A tyrosine on a helix of the target sat between VH and VL of the starting antibody Fv, touched by both. The target was a winged helix-turn-helix domain-containing protein from Campylobacter, possibly just one domain of it.

Target sequence: MLKSPIEVAKEVLERKKEALNPNKMYHIANEMGLTKELNLNGKTPWSSFAAMIYMDIKKIQIAFLK

Starting Fv: VH: QVQLQESGPGLVKPSETLSLTCTVSGGSISNGNYFWGWIRQPPGKGLEWIGSIYHTGSTKYNPSLKSRVTISVDTSKNQFSLKMNSMTAADTAVYYCAREPVIVVGPGRVILLRLVDYWGQGTLVTVSS VL: QSALTQPPSVSGAPGQRVAISCTGSSAFNEEQMIAHWYQQLPRTAPKLLIYGDSIRSSGVPDRFSGSQSGTSASLVITGLQPEDEADYFCQSLDDDEDQGVFGTGTKVTVL

Computed backbone of the complex, before any changes:
């Protein structure tokens, strides 16, 4: 089953108990074998991962950026 | 509306310690959706991130400044503070406090975004040689 | 120390298009360069303009747009207006120490 970048981020943070940025999260997720669950088929899937996390913020941006 | 206000001395002697406080109003510093940061800008120059703190006391620091910087938080006063030791003329700058949004995905599980959505007015700190 | 390089200045007449580049040094992981952009009007604090390369902050007009290609990010202003005269800074999260590194800054002059 495919997972969103936020769902993968949750799994990474379950193992790592520190605040992490998307760059570090992709690297750790790759070591955990989670990046295949993202279905990111472009030439730069790590870029797509980070961009999708920032797009999720936009969905809640009024409550978050006020 | 949230407001951030820097306070502290505008003049510091060389080798002494800078101490600045940021007072947060219109919002709570204990809000887990934010880190609270310090950024400086030498006159006519660019921006340099100093460090930031979570309401729990957890800190992140610019590695080039880490040895002489301490950031602290006082949630009961809705304030966070910067101390910077061994000031030199190169440290003359406008100092800003900053609000840095994060994404909370669970208890103790935070995604750092490394962006600033709200800035204080800034306070000029001059180091007189 | 890592730095993001921006042109020192760009200029344009009202109504024109200007572009500001933000280029990472070899210290950045080029695979994960994400840029935020800030506008700093004279004698004021910066304000967030664009985050996540291309997402406009609330209230920012759509004549401001951002993009990313490889190790470089770009801010574009179309329909340049006198109030756009300001300094513009990029910021990236590609630093290994979980910090956002700011660019060198670009002064936009409206002719």
């Amino acid at each position: 089953m495919l997972k969103s970048p936020i769902e993968v981020a949750k799994e990474v943070l379950e193992r790592k108990k520190e605040a992490l940025n998307p760059n570090k999260m992709y690297h750790i997720a790759n070591e955990m074998g989670l990046t295949k669950e993202l279905n990111l088929n472009g030439k730069t899937p790590w870029s797509s991962f980070a961009a999708m996390i920032y797009m999720d913020i936009k969905k809640i941006q009024i409550a978050f950026l006020k | 509306q949230v407001q951030l206000q820097e306070s502290g001395p505008g003049l510091v002697k060389p080798s002494e310690t800078l101490s600045l406080t940021c007072t947060v109003s219109g919002g709570s510093i204990s809000n887990g959706n934010y880190f609270w940061g310090w950024i400086r800008q030498p006159p006519g120059k660019g921006l340099e991130w100093i460090g930031s703190i979570y309401h729990t006391g957890s800190t992140k620091y610019n590695p080039s400044l880490k040895s002489r910087v301490t950031i602290s938080v006082d949630t009961s006063k809705n304030q966070f503070s910067l101390k910077m030791n061994s000031m030199t003329a190169a440290d003359t700058a406008v100092y800003y406090c900053a609000r840095e949004p994060v994404i909370v995905v669970g208890p103790g599980r935070v995604i750092l975004l490394r962006l600033v959505d709200y800035w204080g007015q800034g306070t000029l700190v001059t180091v007189s040689s | 120390q890592s730095a993001l390089t921006q042109p020192p200045s760009v200029s344009g007449a009202p109504g024109q298009r200007v572009a500001i580049s933000c280029t990472g040094s070899s210290a950045f992981n080029e695979e994960q360069m994400i840029a935020h952009w800030y506008q700093q009007l004279p004698r004021t604090a910066p304000k967030l303009l664009i985050y996540g390369d291309s997402i406009r902050s609330s209230g920012v007009p759509d004549r401001f747009s951002g993009s990313q290609s490889g190790t470089s990010a770009s801010l574009v202003i179309t329909g340049l207006q006198p109030e756009d005269e300001a300094d513009y800074f990029c910021q990236s999260l590609d630093d290994d120490e979980d910090q956002g590194v700011f660019g060198t800054g670009t002064k936009v002059t409206v002719l």

That tyrosine was Y54. Binder residues carry the prefix VH or VL, and unprefixed residues are the target's. Numbering is sequential along each chain rather than by an antibody scheme. All structures and binding changes were predicted by computation, and none was observed.

## Trial 1: VH 113, VL 94

VH L113N was paired with VL D94E. The CDR-H3 leucine lay against Y54 and I57, its backbone hydrogen-bonded to Y54, while the CDR-L3 aspartate only grazed N23. The pair's predicted affinity trailed that of the starting design, which remained the running best. No reliable pose emerged, so the cost of losing the leucine's hydrophobic packing could only be suspected.

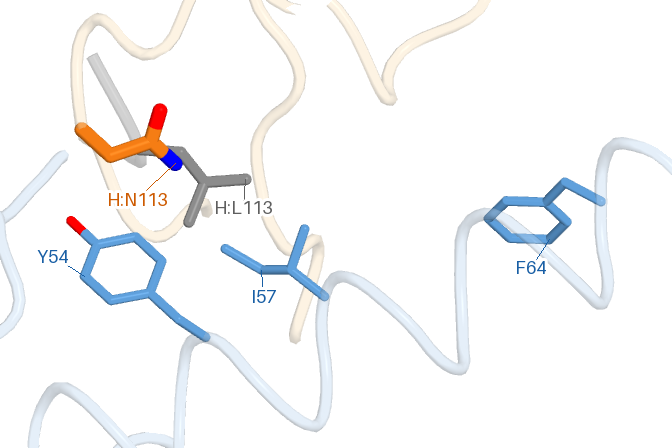
VH L113N beside Y54, I57 and F64, with the old side chain gray, the new one orange and target residues blue. Each close-up shows one of several predicted models, with close polar atoms joined by dashes; the text follows the consensus of the predictions, so the two can differ.

## Trial 2: VH 105 and 109

VH V105L and VH R109L both altered CDR-H3. The valine touched K10; the arginine rested on L13 and E14, forming a salt bridge with the latter. The variant looked like a better binder in the prediction and became the running best. VH L105 added I6, and VH L109 covered K10, L13 and E14. Broader nonpolar packing, including against the carbon stems of charged residues, probably outweighed the lost salt bridge.

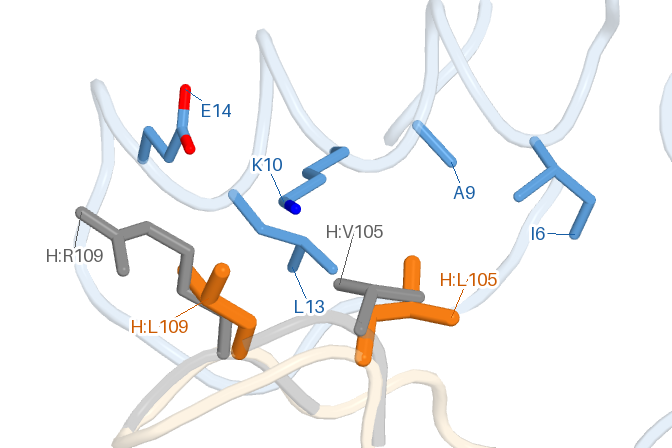
VH V105L and VH R109L beside I6, A9, K10, L13 and E14.

## Trial 3: VH 113, VL 98

VH L113E replaced the leucine on Y54, I57 and now F64, and VL D98N neutralized the CDR-L3 salt-bridge partner of K24. It seemed that these left predicted affinity far lower, and both were dropped. The pose was too uncertain to interpret. Burying a charge and breaking an ion pair were both plausible costs.

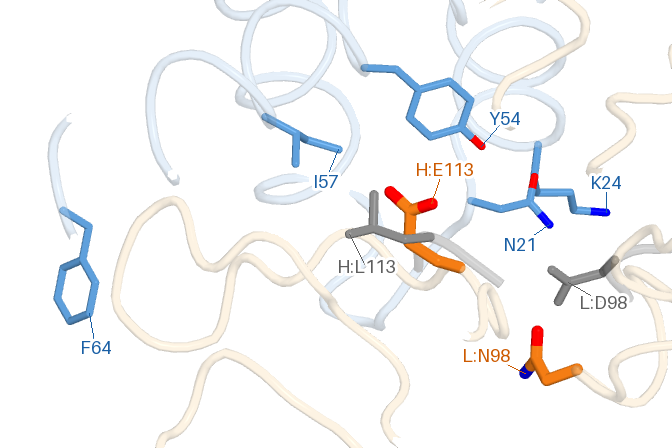
VH L113E and VL D98N beside N21, K24, Y54, I57 and F64.

## Trial 4: VH 109 and 112

VH L109H changed the leucine on K10, L13 and E14, and VH L112E the one along the A19, L20 and N21 loop. Their computed affinity fell short of the running best, so neither was kept. VH H109 hydrogen-bonded to E14 but left K10, while VH E112 retained the loop contacts and a backbone bond to L20. Polar groups may have paid more to shed water than they recovered.

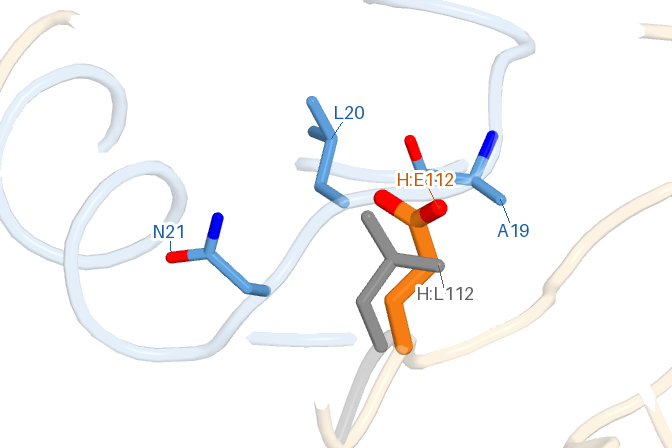
VH L112E beside A19, L20 and N21.

## Trial 5: VH 105, VL 31

VH L105R replaced the leucine on I6 and K10, and VL E31P a CDR-L1 glutamate that brushed T44. As modelled, the variant looked like a much worse binder than the running best and was discarded. It could not be placed with confidence. Arginine might have repelled K10, or proline might have distorted CDR-L1.

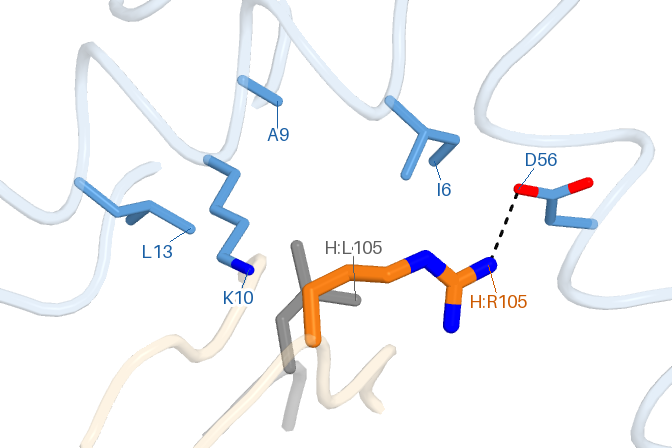
VH L105R beside I6, A9, K10, L13 and D56.

## Trial 6: VH 104 and 110

VH V104S changed a valine without lasting target contact, and VH V110I one that touched A19 and paired backbones with L20. Together they appeared to leave predicted affinity higher, and both were carried forward. VH S104 stayed free, VH I110 kept the same partners, and VH I103 gained I53. CDR-H3 may have settled more snugly, though neither mutation could be credited alone.

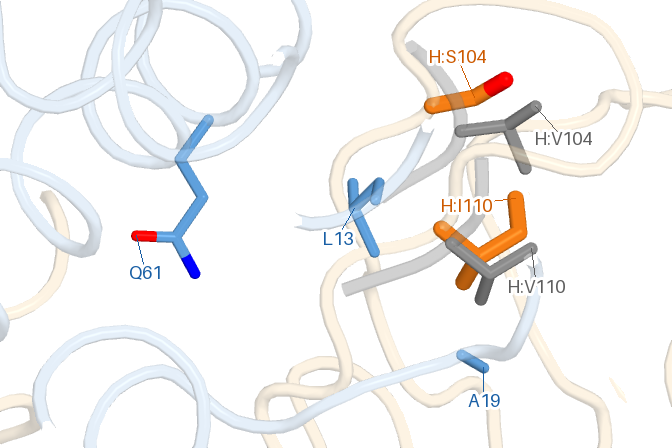
VH V104S and VH V110I with L13, A19 and Q61.

## Trial 7: VL 58

VL S58R lengthened a CDR-L2 serine that scarcely reached L65. Its predicted affinity roughly equalled that of the running best, so serine stayed. The arginine leaned on L65, and VL E31 gained a hydrogen bond to H27. These added contacts brought no evident benefit.

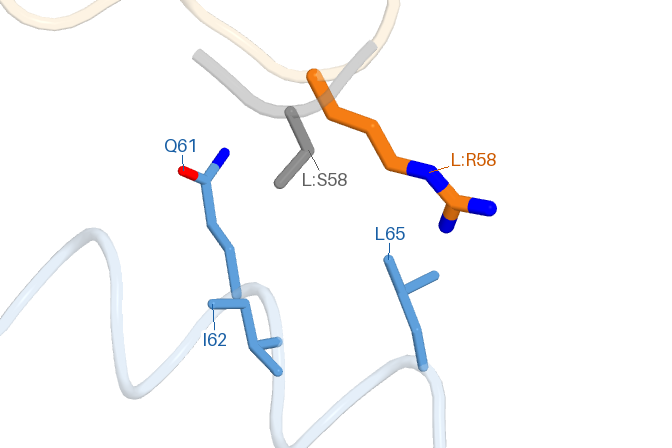
VL S58R beside Q61, I62 and L65.

## Trial 8: VH 99 and 112

VH R99L changed a CDR-H3 arginine with no stable target partner, and VH L112H the leucine on A19, L20 and N21. The modelled variant looked like neither a better nor a worse binder, and was not adopted. Histidine kept only the backbone bond to L20, while VH F35 and VH K60 picked up A19. Those gains may have offset losses that included the salt bridge from VL D98 to K24.

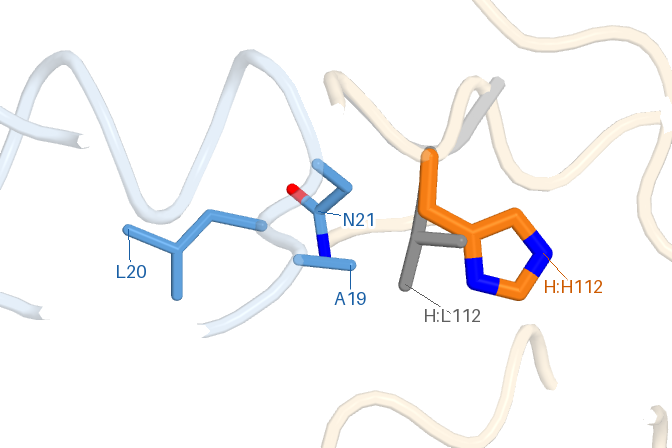
VH L112H beside A19, L20 and N21.

## Trial 9: VH 115

VH L115M replaced a CDR-H3 leucine resting on Y54. It seemed to leave computed affinity higher and joined the running best. Methionine spanned Y54 and I57, probably helped by its flexible, unbranched chain. VH N33 and the VH V102 backbone also engaged Q61, and VH I103 traded I53 for I60.

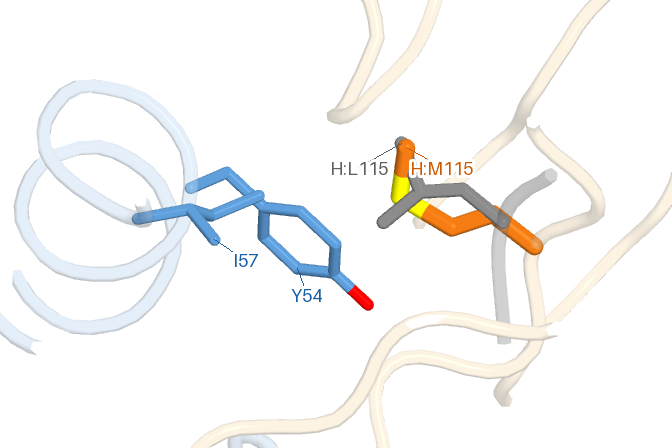
VH L115M beside Y54 and I57.

## Trial 10: VH 110

VH I110M changed the isoleucine that touched A19 and bonded to the L20 backbone. Its predicted affinity trailed that of the running best, and isoleucine stayed. The backbone bond survived, but the A19 packing disappeared and VH I103 lost I57. A compact, branched hydrophobe apparently fitted this loop better.

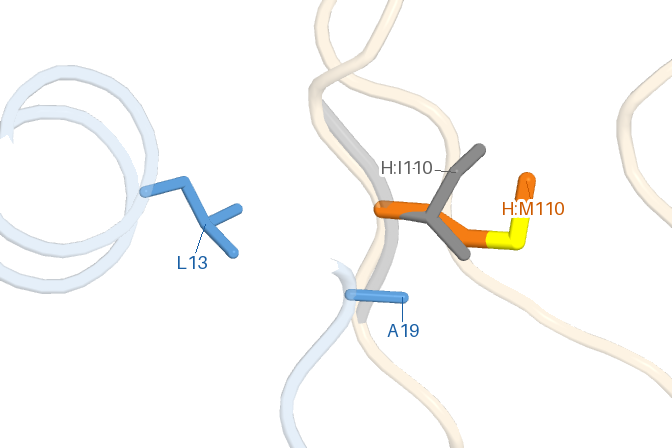
VH I110M with L13 and A19.

## Trial 11: VH 114, VL 32 and 34

VH R114G, VL Q32S and VL I34R came together. The old arginine had no persistent target contact. In CDR-L1, the glutamine hydrogen-bonded to N23 and S47 and touched T44, while the isoleucine met N23, A50 and Y54. The variant looked like a better binder by prediction, and all three were kept. VL R34 lay along N23, S47 and Y54 and hydrogen-bonded to S47, while VL S32 only skimmed N23 and VH G114 remained unengaged. Arginine's long stem and polar tip may have suited this mixed surface, or glycine may have relaxed CDR-H3.

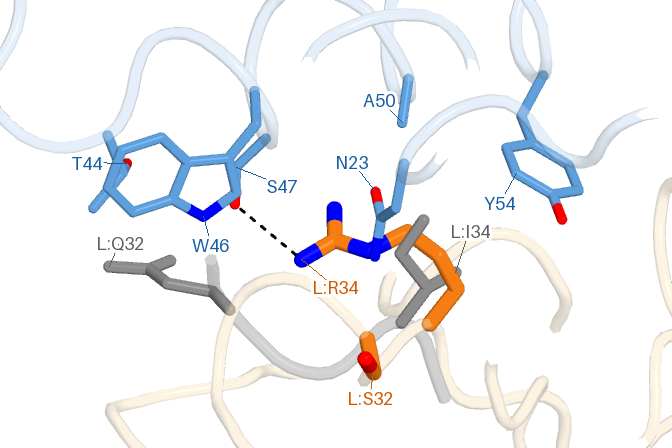
VL Q32S and VL I34R beside N23, T44, W46, S47, A50 and Y54.

## Trial 12: VH 104, VL 31

VH S104N changed a serine that grazed F64. VL E31D shortened a glutamate that lay on H27 and W46, its backbone bonded to N23. These appeared to leave predicted affinity lower and were dropped. VH N104 found no steady partner, and VL D31 merely brushed N23 and W46. Lost reach was a plausible cause, although contacts also shifted elsewhere, with VH M115 leaving I57.

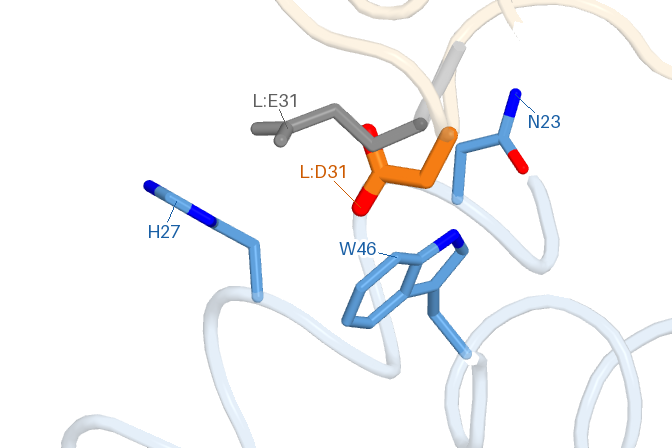
VL E31D beside N23, H27 and W46.

## Trial 13: VH 110, VL 51

VH I110T changed the isoleucine on A19, and VL Y51W a framework tyrosine on Y54 and I57. Their computed affinity fell far below that of the running best, which stood. Threonine kept the loop contacts, but tryptophan exchanged Y54 for Q61. The pose shifted, and VH lost contacts with I60 and Q61. The larger ring may have displaced the Fv, though threonine's polarity could also have contributed.

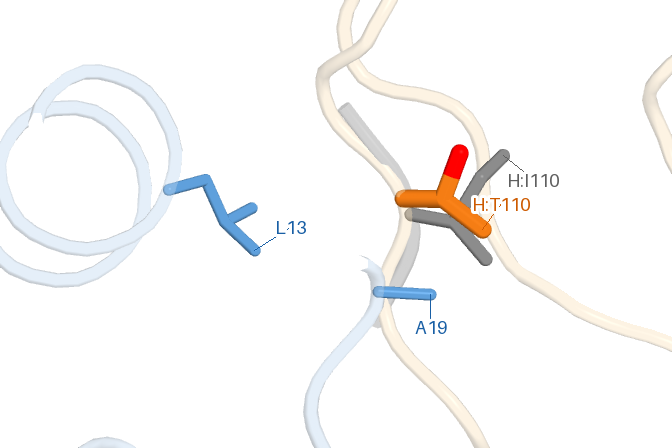
VH I110T with L13 and A19.

## Trial 14: VL 93

VL L93I moved the branch point of a CDR-L3 leucine touching N21. The modelled variant looked about as good a binder as the running best, and leucine stayed. Isoleucine still met N21, suggesting that either shape served. VL R34 gained contacts, while VL Y51 lost Y54 and VL D95 lost K24.

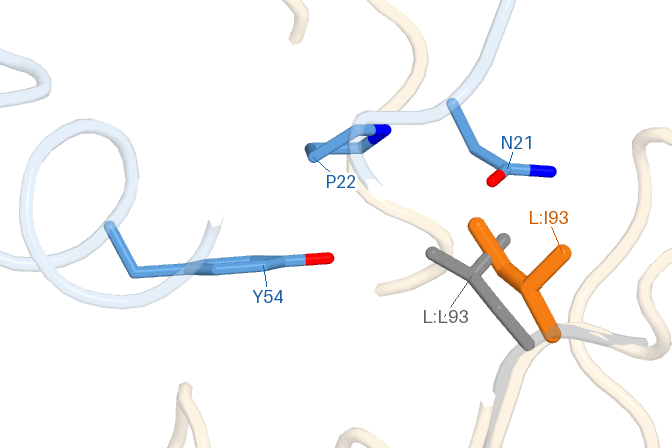
VL L93I beside N21, P22 and Y54.

## Trial 15: VH 105 and 111, VL 51

VH L105W, VH I111Y and VL Y51M were combined. The leucine touched I6, K10 and F64, the isoleucine P22 and M25, and the tyrosine Y54 and I57. The set seemed to leave predicted affinity much lower and was discarded. In a different pose, VH W105 packed broadly and hydrogen-bonded to D56, VH Y111 moved to A19 and L20, and VL M51 lost steady contact. The bulky rings perhaps found room only at the expense of the wider interface.

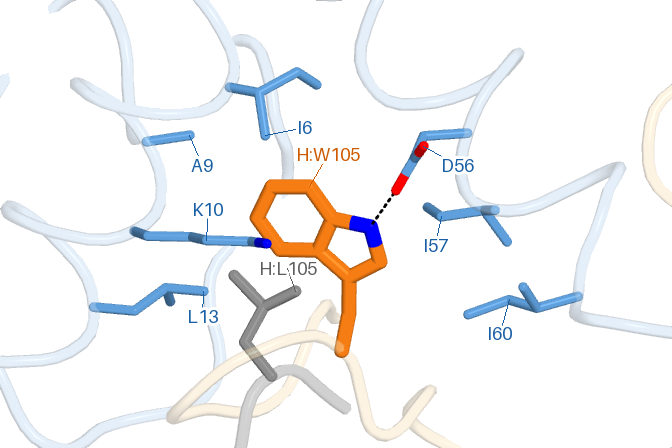
VH L105W among I6, A9, K10, L13, D56, I57 and I60.

## Trial 16: VH 33, VL 32

VH N33F replaced a CDR-H1 asparagine that held Q61 through packing and a backbone hydrogen bond, and VL S32T a serine that skimmed N23. Their predicted affinity trailed the running best by a wide margin, and neither was kept. VH F33 disengaged, while VL T32 only grazed N23 and W46. VH V102 lost Q61, VH L105 lost F64 and VH M115 lost Y54, suggesting that the disturbance spread into CDR-H3.

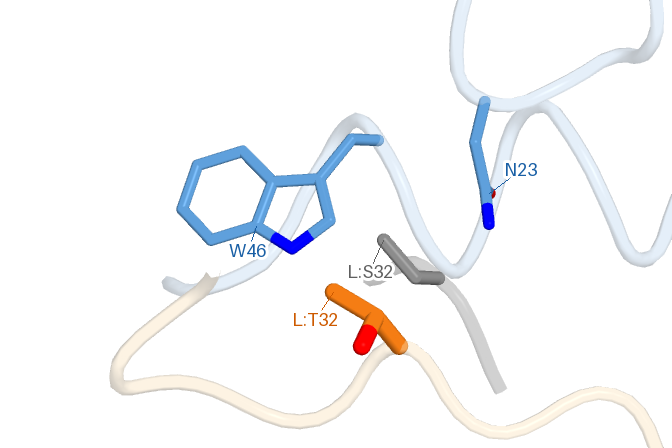
VL S32T near N23 and W46, with the old binder laid onto the new pose.

## The resulting design

The overall best came from trial 11 and was predicted to bind far better than the start, with a confidently modelled interface. It carried VH V104S, V105L, R109L, V110I, R114G and L115M, plus VL Q32S and I34R.

Final Fv: VH: QVQLQESGPGLVKPSETLSLTCTVSGGSISNGNYFWGWIRQPPGKGLEWIGSIYHTGSTKYNPSLKSRVTISVDTSKNQFSLKMNSMTAADTAVYYCAREPVISLGPGLIILLGMVDYWGQGTLVTVSS VL: QSALTQPPSVSGAPGQRVAISCTGSSAFNEESMRAHWYQQLPRTAPKLLIYGDSIRSSGVPDRFSGSQSGTSASLVITGLQPEDEADYFCQSLDDDEDQGVFGTGTKVTVL

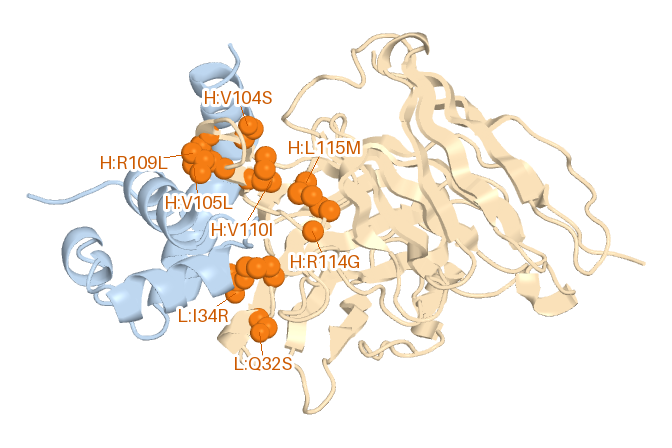
The final complex, with the target pale blue, the binder pale orange and side chains that differ from the start as orange spheres.

## What the predictions favored

The predictions favored a CDR-H3 of medium-sized hydrophobes: leucines at VH 105 and 109 along the helix from I6 to E14, VH I103 on I57 and I60, and VH L113 and VH M115 over Y54 and I57. VH I110 and VH L112 paired backbones with L20, flanking VH I111 on P22 and M25.

Around that core, the preferred chemistry was more polar. VL R34, VL H36 and VL Y51 surrounded Y54, VL E31 reached H27 and W46, VL D98 paired with K24, and VH N33 held Q61.

The predictions argued against methionine at VH 110. Less certainly, because the mutations came in combinations, they disfavored polar or charged replacements at VH 105, 109 and 113, aspartate or proline at VL 31, and larger aromatics at VH 33, 105 and 111 or VL 51.